User: What surface does this antibody Fv cover on the protein-tyrosine-phosphatase from Tetradesmus obliquus?
Target sequence: MTNAALERVDAITVAEAVRADNKEIAVVDVRNSEEFSSGHVKGALNLDSTSFSDNSLIDKLVDQLQSKSQVVVHCAKSLQRGPQSAAALKQRLQELGINKQVLVMDGGFEKFGELYGSDSSVVEGGAAPKLAAAAAAAAAAGVPSEEH
Starting binder: VH: EVQLQESGPSLVKPSQTLSLTCSVTGDSVTSDAWSWIRKFPGNKLEYMGYIDPDGNTYYHPSLKSRISITRDTSKNQYYLQLNSVTTEDTATYYCASDSLGVWGAGTTVTVSS VL: DIVLTQSPATLSVTPGDSVSLSCRASQSLSGNLHWYQQKSHESPRLLIKYVSVRMSGIPSRFSGSGSGTDFTLSINSVETEDFGMYFCQQSRQLPETFGGGTKLEIK

Predicted complex (target, then binder):
């Protein structure tokens, strides 16, 4: 961890914010487009993690975040692509003098989808996340190795 | 349904390279993170590393100098290469879908002279 | 690295008994804890993700609970097919790690 140390946020906090249509929070999904199209957090912006090596692409994302004070970044499990992209975004925001809080969603979309994948108020683009093995019979959400 | 099957040698000599193949059916090798996990004698499991949908890899720090995970999207396969093996690398090797928690049947590799 | 300590190492029970298997982490996992079962001569099978989310096809007698550093897999009324090894796994941080396992065996 550096001066740009990353804070983490729980999936439940993100789900509550999305369900409430919180105008201060943006979700940035750094998975690839195929992963995103199979299910994602409702209203999330998608920018593939590979784009975070290019400041011009980061700057376009920053423009889309204008009104948001908090940016929640995640990938599949938020263990590599997510933290790396969040760190790059935070560094670029500091370079631009822009004050936004950058957070990493703990457990990524795998966890979010297991917990909330059946809740259309917080997930869109797919009823059951393919990346998650969550059972359709589970109390929370998602399916295990079965897509439907 | 997603299925994974490991293949490769069951016996490797010390100092040689262990090479294993995982064949994936029922899903694309580019649609998930795909991992290698090994189980030592005595039932200790070690998560060796993975290749993600974008082709980026992660390796366990203890293996980083001698492990390589790659994939071939046209064959829908991914591979483990472990260089400079010793008898301590004797284990059952599994390939697995990282998100689905589905594992192959495993292949036992013995390293001995 | 996060160390996961499972106890007991071996649990001998009669079918019909209810049991609890413990997994303790060296630091908080924030609920990023998963349970696997491995029967003799089979590959590991994912039972539960994220503490309490039961996978499709897993019988309801399996349940998970816990938070922070202390987690439990419960099996209500053990059946003969449940005997084998049980492992916990964390995905809170890299490297992902496994516990040493609990062997569930017939008494």
């Amino acid at each position: 961890m550096t001066n740009a140390a990353l804070e983490r946020v729980d999936a439940i906090t993100v789900a509550e914010a999305v369900r409430a249509d919180n105008k201060e929070i943006a979700v940035v999904d750094v998975r690839n487009s195929e992963e995103f199209s199979s299910g994602h957090v409702k209203g999330a912006l998608n920018l593939d993690s590979t784009s975070f090596s290019d400041n011009s692409l980061i700057d376009k994302l920053v423009d889309q975040l204008q009104s948001k004070s908090q940016v929640v970044v995640h990938c599949a499990k938020s263990l590599q692509r997510g933290p790396q992209s969040a760190a790059a975004l935070k560094q670029r925001l500091q370079e631009l003098g822009i004050n936004k809080q950058v957070l990493v969603m703990d457990g990524g979309f795998e966890k979010f989808g297991e917990l909330y994948g059946s809740d259309s108020s917080v997930v869109e683009g797919g009823a059951a996340p393919k990346l998650a093995a969550a059972a359709a019979a589970a109390a929370a959400a998602g399916v295990p190795s079965e897509e439907h | 349904e997603v299925q994974l099957q490991e293949s490769g040698p069951s016996l490797v000599k010390p100092s040689q390279t262990l090479s294993l193949t995982c064949s994936v059916t029922g899903d694309s090798v580019t649609s998930d993170a795909w991992s290698w996990i090994r189980k030592f004698p005595g039932n200790k499991l070690e998560y060796m590393g993975y290749i993600d949908p974008d082709g980026n890899t992660y390796y366990h720090p203890s293996l980083k100098s001698r492990i390589s995970i790659t994939r071939d999207t046209s064959k829908n396969q991914y591979y483990l290469q472990l260089n400079s093996v010793t008898t301590e690398d004797t284990a059952t090797y599994y390939c697995a879908s990282d998100s689905l928690g589905v594992w192959g049947a495993g292949t036992t590799v013995t390293v001995s002279s | 690295d996060i160390v996961l300590t499972q106890s007991p190492a071996t649990l001998s029970v009669t079918p019909g008994d209810s049991v609890s298997l413990s997994c303790r982490a060296s630091q908080s996992l924030s609920g990023n804890l998963h349970w696997y079962q491995q029967k003799s001569h089979e590959s590991p099978r994912l039972l539960i993700k994220y503490v309490s989310v039961r996978m499709s096809g897993i019988p309801s007698r399996f349940s998970g609970s816990g938070s922070g550093t202390d987690f439990t897999l419960s099996i209500n009324s053990v059946e003969t097919e449940d005997f084998g090894m049980y492992f916990c796994q964390q995905s809170r941080q890299l490297p992902e790690t496994f516990g040493g396992g609990t062997k569930l065996e017939i008494k």

Advisor: It covers a highly charged patch of loops and helices. The heavy chain faces K77, Q80 and R81, while the light chain faces L79, D106, E110, K111 and E114. Binder residues carry H: or L:, target residues have no prefix, and numbering is sequential along each chain. Every structure and binding outcome here is computed, and none is measured. Each candidate is compared with the baseline, the best design so far.

User: Are H:S31->G and H:Y58->L expected to enhance or reduce affinity?

Advisor: They are expected to reduce it. H:G31 gains a backbone hydrogen bond to K130, and H:L58 rests against L79 and Q80, where tyrosine only grazed Q80. However, the binder moves and H:D98 loses its backbone hydrogen bond to K77. The local gains may not repay that rearrangement.

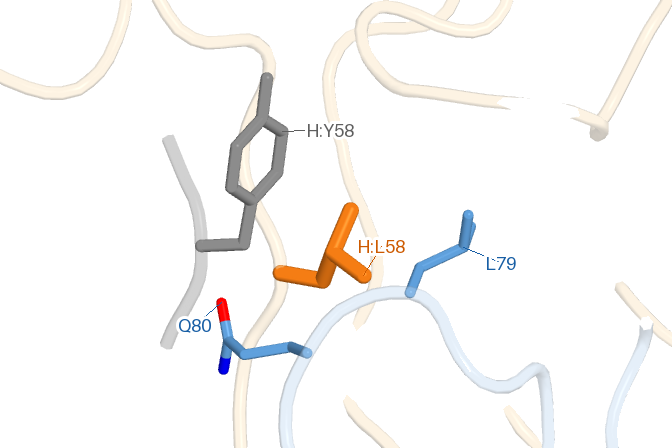
H:Y58->L beside L79 and Q80, with the old side chain gray, the new one orange and target residues blue. Each close-up shows one of several predicted models, with close polar atoms joined by dashes; the text follows the consensus of the predictions, so the two can differ.

User: In the model, do H:D52->F and H:D54->E tighten or loosen the complex?

Advisor: They loosen the modelled complex greatly, leaving no reliable pose. Both CDR-H2 aspartates form salt bridges with R81 in the baseline. Phenylalanine removes one charge and adds bulk, while glutamate pushes the other charge farther out, so either could upset the pairing.

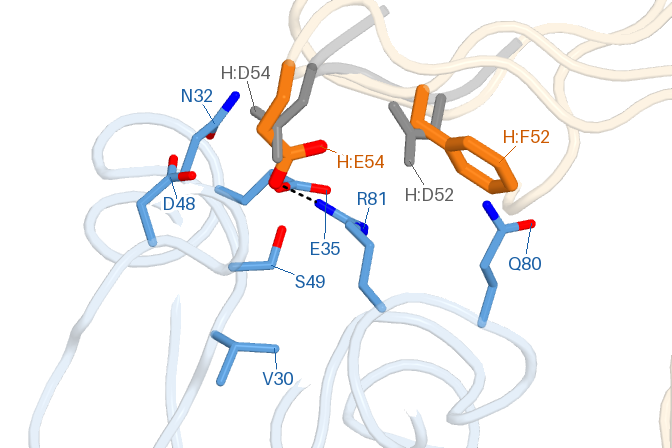
H:D52->F and H:D54->E near N32, D48 and R81.

User: Is the candidate with H:T30->K and H:Y58->S better, worse or the same?

Advisor: It is predicted to be far worse, with no trustworthy placement. The original residues make only glancing contacts, H:T30 with N32 and E34, and H:Y58 with Q80. These hardly explain so large a drop.

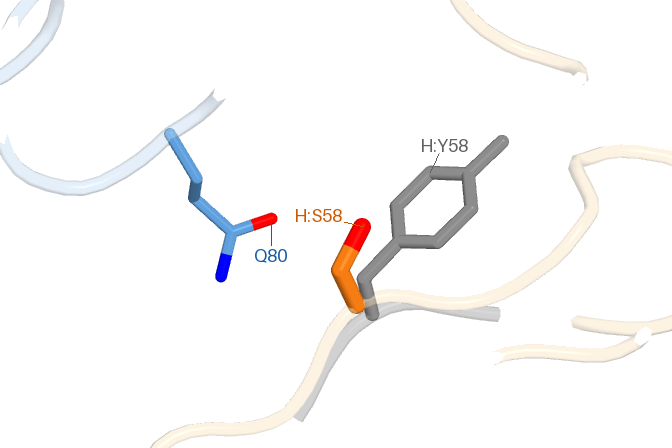
H:Y58->S near Q80, overlaid on the baseline pose.

User: Are H:L100->W and L:S56->Y favourable for binding?

Advisor: They are predicted to be strongly unfavourable, and no dependable complex emerges. In the baseline, H:L100 of CDR-H3 lies against K130, and L:S56 brushes A135. Both replacements are large aromatics, so crowding is a plausible cause.

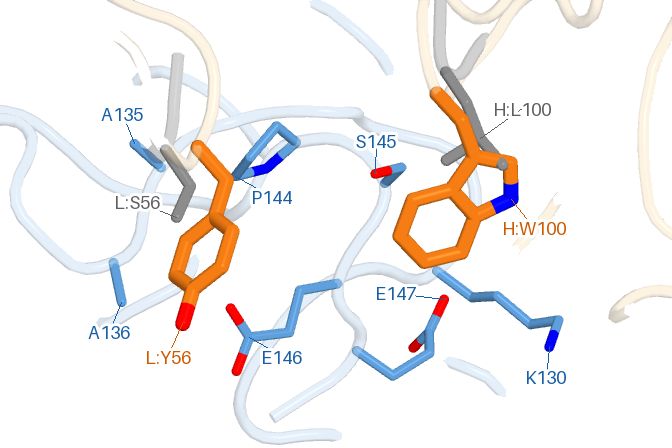
H:L100->W and L:S56->Y near K130 and A135, overlaid on the baseline pose.

User: How does binding shift with L:Y50->N and L:S56->D?

Advisor: Predicted binding shifts sharply downward, and the pose becomes uncertain. L:Y50 in CDR-L2 lies across E110, K111 and E114 and hydrogen-bonds to E110. Asparagine cannot cover that much helix, although the new charge at L:56 could also contribute.

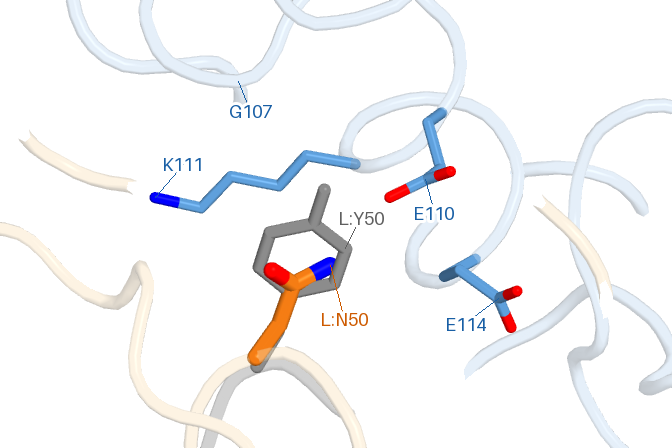
L:Y50->N by E110, K111 and E114, overlaid on the baseline pose.

User: What is expected of affinity with H:T30->S, H:G101->S and L:Y50->E?

Advisor: A large reduction is expected, without a credible pose. H:T30 scarcely reaches the target, and H:G101 has no lasting contact. The likeliest problem is replacing the L:Y50 ring with an acid beside E110 and E114, though these mutations are not separated.

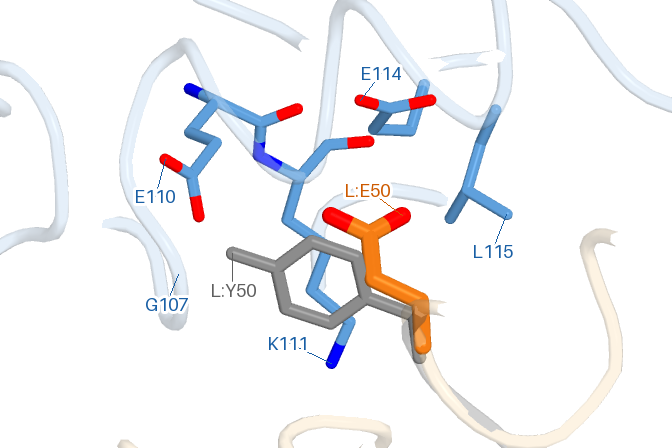
L:Y50->E by E110, K111 and E114, overlaid on the baseline pose.

User: Do H:D52->E and L:M55->R tighten or loosen the complex?

Advisor: They tighten the modelled complex, and both enter the baseline. H:E52 keeps the R81 salt bridge, and its longer side chain now packs against that arginine. L:R55 forms a salt bridge with E114, which methionine only skimmed, and contacts L131.

The binder also resettles. H:Y50, H:D54 and H:Y58 gain packing against K77, R81 and Q80 respectively, while hydrogen bonds from H:D54 to N32 and H:D98 to K77 disappear, as does L:K49 packing against E114. Longer, complementary charges plausibly help, but the credit is shared.

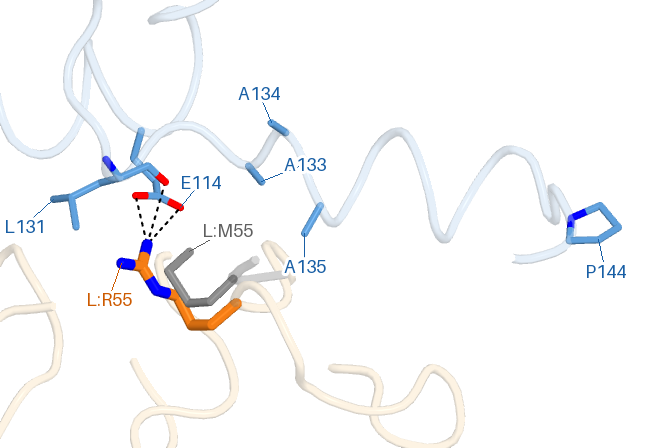
L:M55->R near E114 and L131.

User: How does H:D54->N with L:L94->S compare with that baseline?

Advisor: It is predicted to be far worse. Neutral H:N54 relieves the like-charge encounter with D48 but gives up the R81 salt bridge. L:S94 trades hydrophobic contact with L79 for a hydrogen bond to Q80. The pose moves, breaking hydrogen bonds from H:T57 to Q80 and L:N32 to K111. The original charge and packing appear worth more than their replacements.

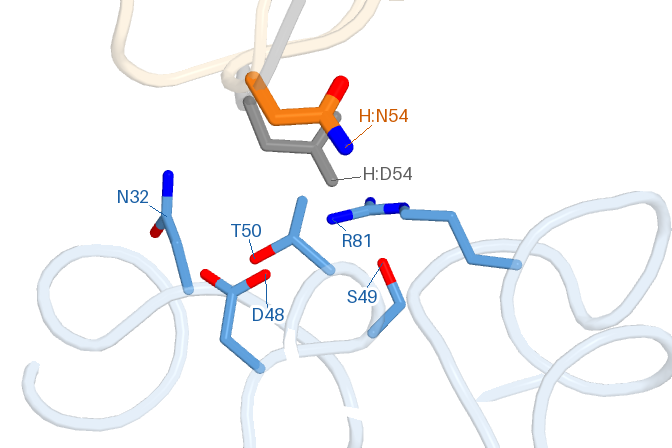
H:D54->N near D48, S49 and R81.

User: Are L:K49->R and L:Y50->L favourable or unfavourable?

Advisor: They are strongly unfavourable in the prediction, which finds no settled pose. Arginine keeps the charge that framework residue L:K49 offers E110, but changes its shape. Leucine lacks tyrosine's flat ring and cannot supply its hydrogen bond to the K111 backbone. Either change could spoil the fit against this helix.

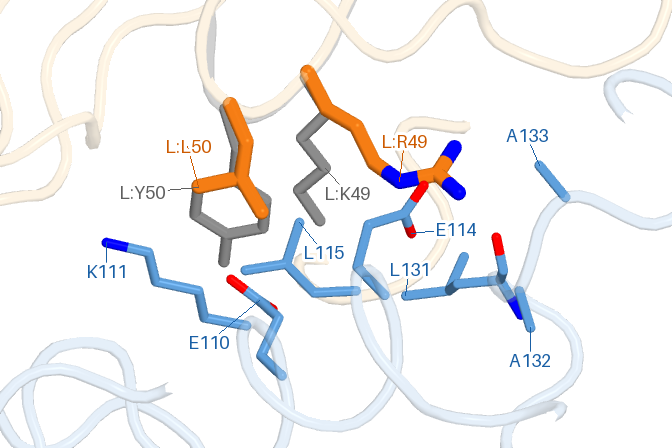
L:K49->R and L:Y50->L by E110, K111 and E114, overlaid on the baseline pose.

User: Which way does binding move with H:Y50->K and L:Y50->F?

Advisor: It moves far downward in the model, with no convincing placement. H:Y50 sits against K77, so lysine there could bring repulsion. L:F50 retains the ring but drops the hydroxyl. With both changed, this does not establish that the hydroxyl is essential.

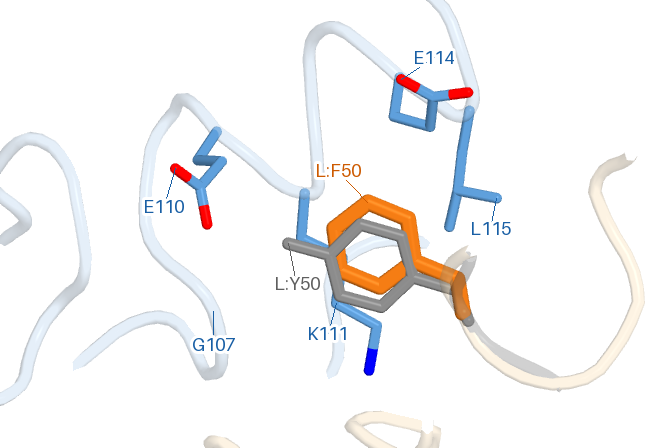
L:Y50->F by E110, K111 and E114, overlaid on the baseline pose.

User: Should H:T57->L and L:V51->A enhance or reduce affinity?

Advisor: They are expected to enhance it, and both are carried forward. H:57 keeps its hydrogen bond to Q80, which uses the backbone and so needs no particular side chain. Neither residue at L:51 makes steady target contact. The contacts leave this gain unexplained.

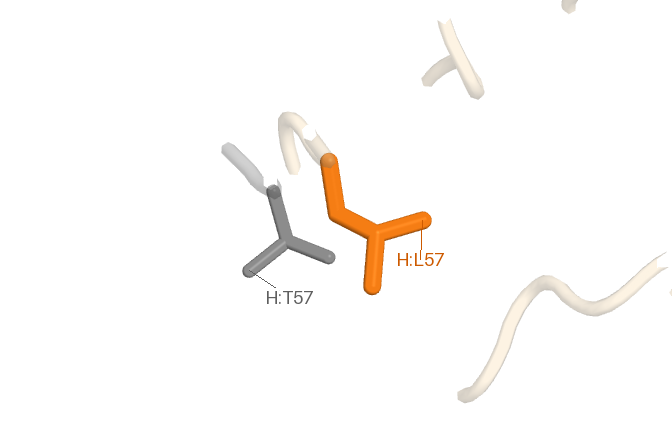
A close-up of H:T57->L.

User: What do H:E52->D, H:G55->E and L:V53->I do to the complex?

Advisor: They loosen it greatly in the model, and the pose is no longer reliable. H:E52 packs against R81, L:V53 lies against E114, and H:G55 has no steady contact. Aspartate at H:52 supports a pose in the starting design, so it is unlikely to be the whole cause. Losing glycine's flexibility or enlarging L:53 may matter.

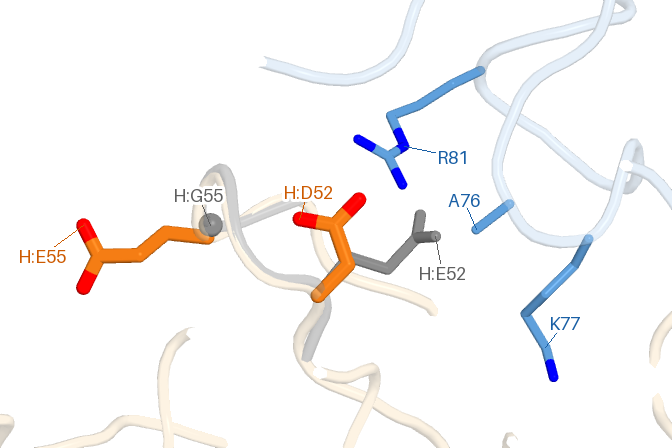
H:E52->D and H:G55->E near K77 and R81, overlaid on the baseline pose.

User: Is H:S28->D with H:D32->N and H:S99->R better or worse?

Advisor: It is predicted to be better, and all three join the baseline. H:D28 and H:N32 make no steady contacts, whereas H:D32 grazed K130. H:R99 in CDR-H3 keeps serine's packing against E110 but loses its backbone hydrogen bond, and L:Y50 also lets go of E110. A positive charge near this acid could help, but no salt bridge appears, so the reason remains uncertain.

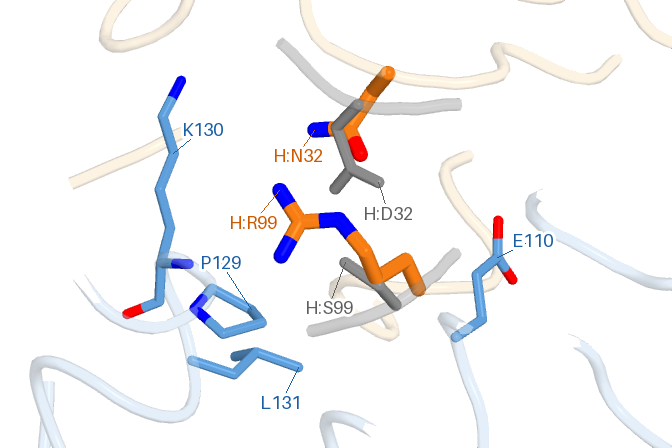
H:D32->N and H:S99->R near E110 and K130.

User: Are the reversions H:L57->T and H:R99->S favourable?

Advisor: They are predicted to be unfavourable. H:T57 recovers a backbone hydrogen bond to Q80, which leucine only brushes in this baseline, and H:S99 still meets E110 as the pose shifts. The result supports keeping leucine and arginine together, without showing which matters or why.

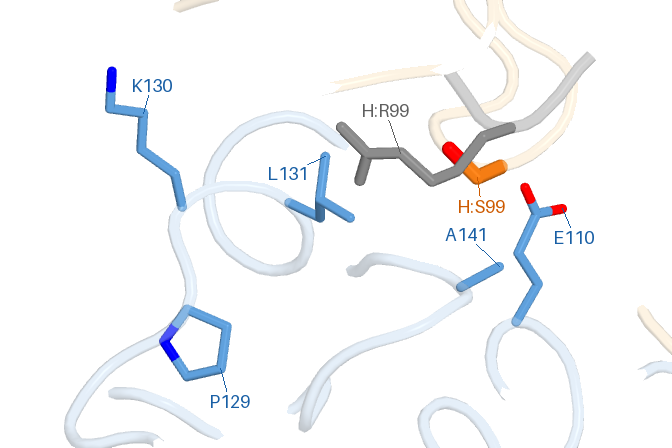
H:R99->S near E110 and K130.

User: How does binding respond to H:R99->H, L:N32->S and L:R92->Y?

Advisor: Predicted binding falls steeply. H:H99 still contacts E110, but the shorter L:S32 in CDR-L1 loses asparagine's hydrogen bonds to D106 and K111. L:Y92 in CDR-L3 replaces a like-charge encounter with packing against R8, at the cost of the D106 salt bridge. Losing these polar links to D106 is a likely explanation.

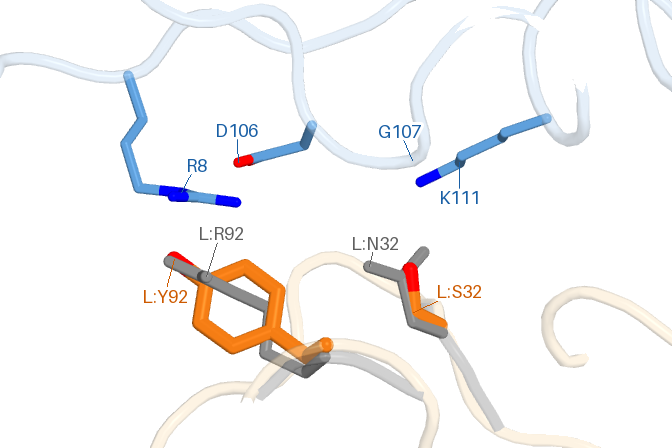
L:N32->S and L:R92->Y near R8, D106 and K111.

User: Are H:Y58->E and L:R54->N expected to raise or lower affinity?

Advisor: They are expected to lower it greatly. H:E58 still lies against Q80, and L:54 has no steady contact before or after. L:L94 loses its packing against Q80, while L:E96 gains some against L79. The tyrosine ring may support this corner, but such modest changes do not fully explain the drop.

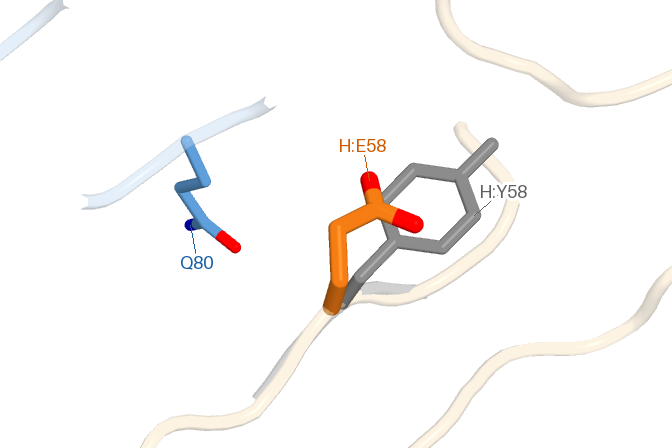
H:Y58->E beside Q80.

User: Do H:Y58->V and L:S30->R tighten or loosen the complex?

Advisor: They loosen the modelled complex. L:R30 keeps the backbone hydrogen bond to K111 and adds salt bridges to D10 and D106. H:V58 still meets Q80, but the binder moves, and again L:L94 leaves Q80 while L:E96 gains contact with L79. That repeat suggests a cost to losing H:Y58, which the new salt bridges may not offset.

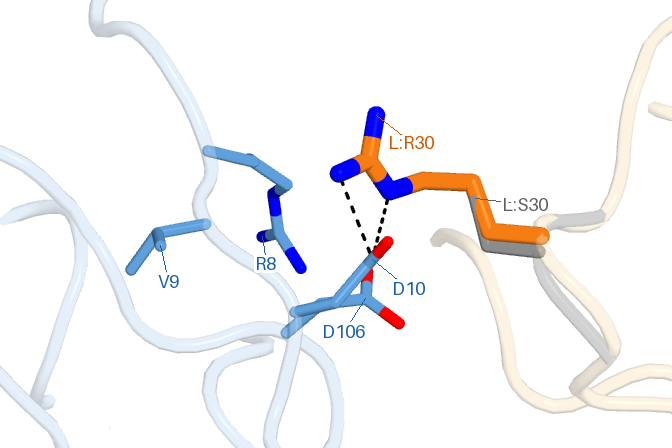
L:S30->R near D10 and D106.

User: Which design comes out best overall?

Advisor: It carries H:S28->D, H:D32->N, H:D52->E, H:T57->L, H:S99->R, L:V51->A and L:M55->R. It is predicted to bind far better than the start, with a confidently modelled interface.
Final sequence: VH: EVQLQESGPSLVKPSQTLSLTCSVTGDDVTSNAWSWIRKFPGNKLEYMGYIEPDGNLYYHPSLKSRISITRDTSKNQYYLQLNSVTTEDTATYYCASDRLGVWGAGTTVTVSS VL: DIVLTQSPATLSVTPGDSVSLSCRASQSLSGNLHWYQQKSHESPRLLIKYASVRRSGIPSRFSGSGSGTDFTLSINSVETEDFGMYFCQQSRQLPETFGGGTKLEIK

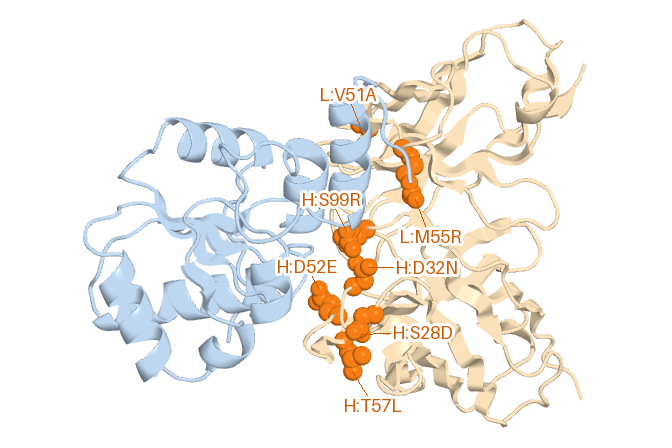
The final complex, with the target pale blue, the binder pale orange and mutated side chains as orange spheres.

User: What does this target want from a binder?

Advisor: The predictions favour acids facing its basic loop, with H:E52 and H:D54 at R81 and H:D98 at K77. Around them, H:Y50 packs against K77, H:P53 against E35, H:Y58 against Q80, and hydrophobic L:L94 against L79 and Q80, while H:N56 hydrogen-bonds to Q80.

On the other side, they favour L:R92 and the amide of L:N32 at D106, and the L:Y50 ring across K111 and E114. Long basic side chains at H:99, L:49 and L:55 appear to suit the region around E110 and E114, although lasting salt bridges there are not assured.

They argue against replacing L:Y50 or H:Y58, removing charges that pair with R81 or D106, and adding aromatic bulk at H:100 and L:56 together. Since mutations always come in groups here, each single-position preference is an inference. Extra contacts alone do not guarantee better predicted binding, especially when existing ones are lost.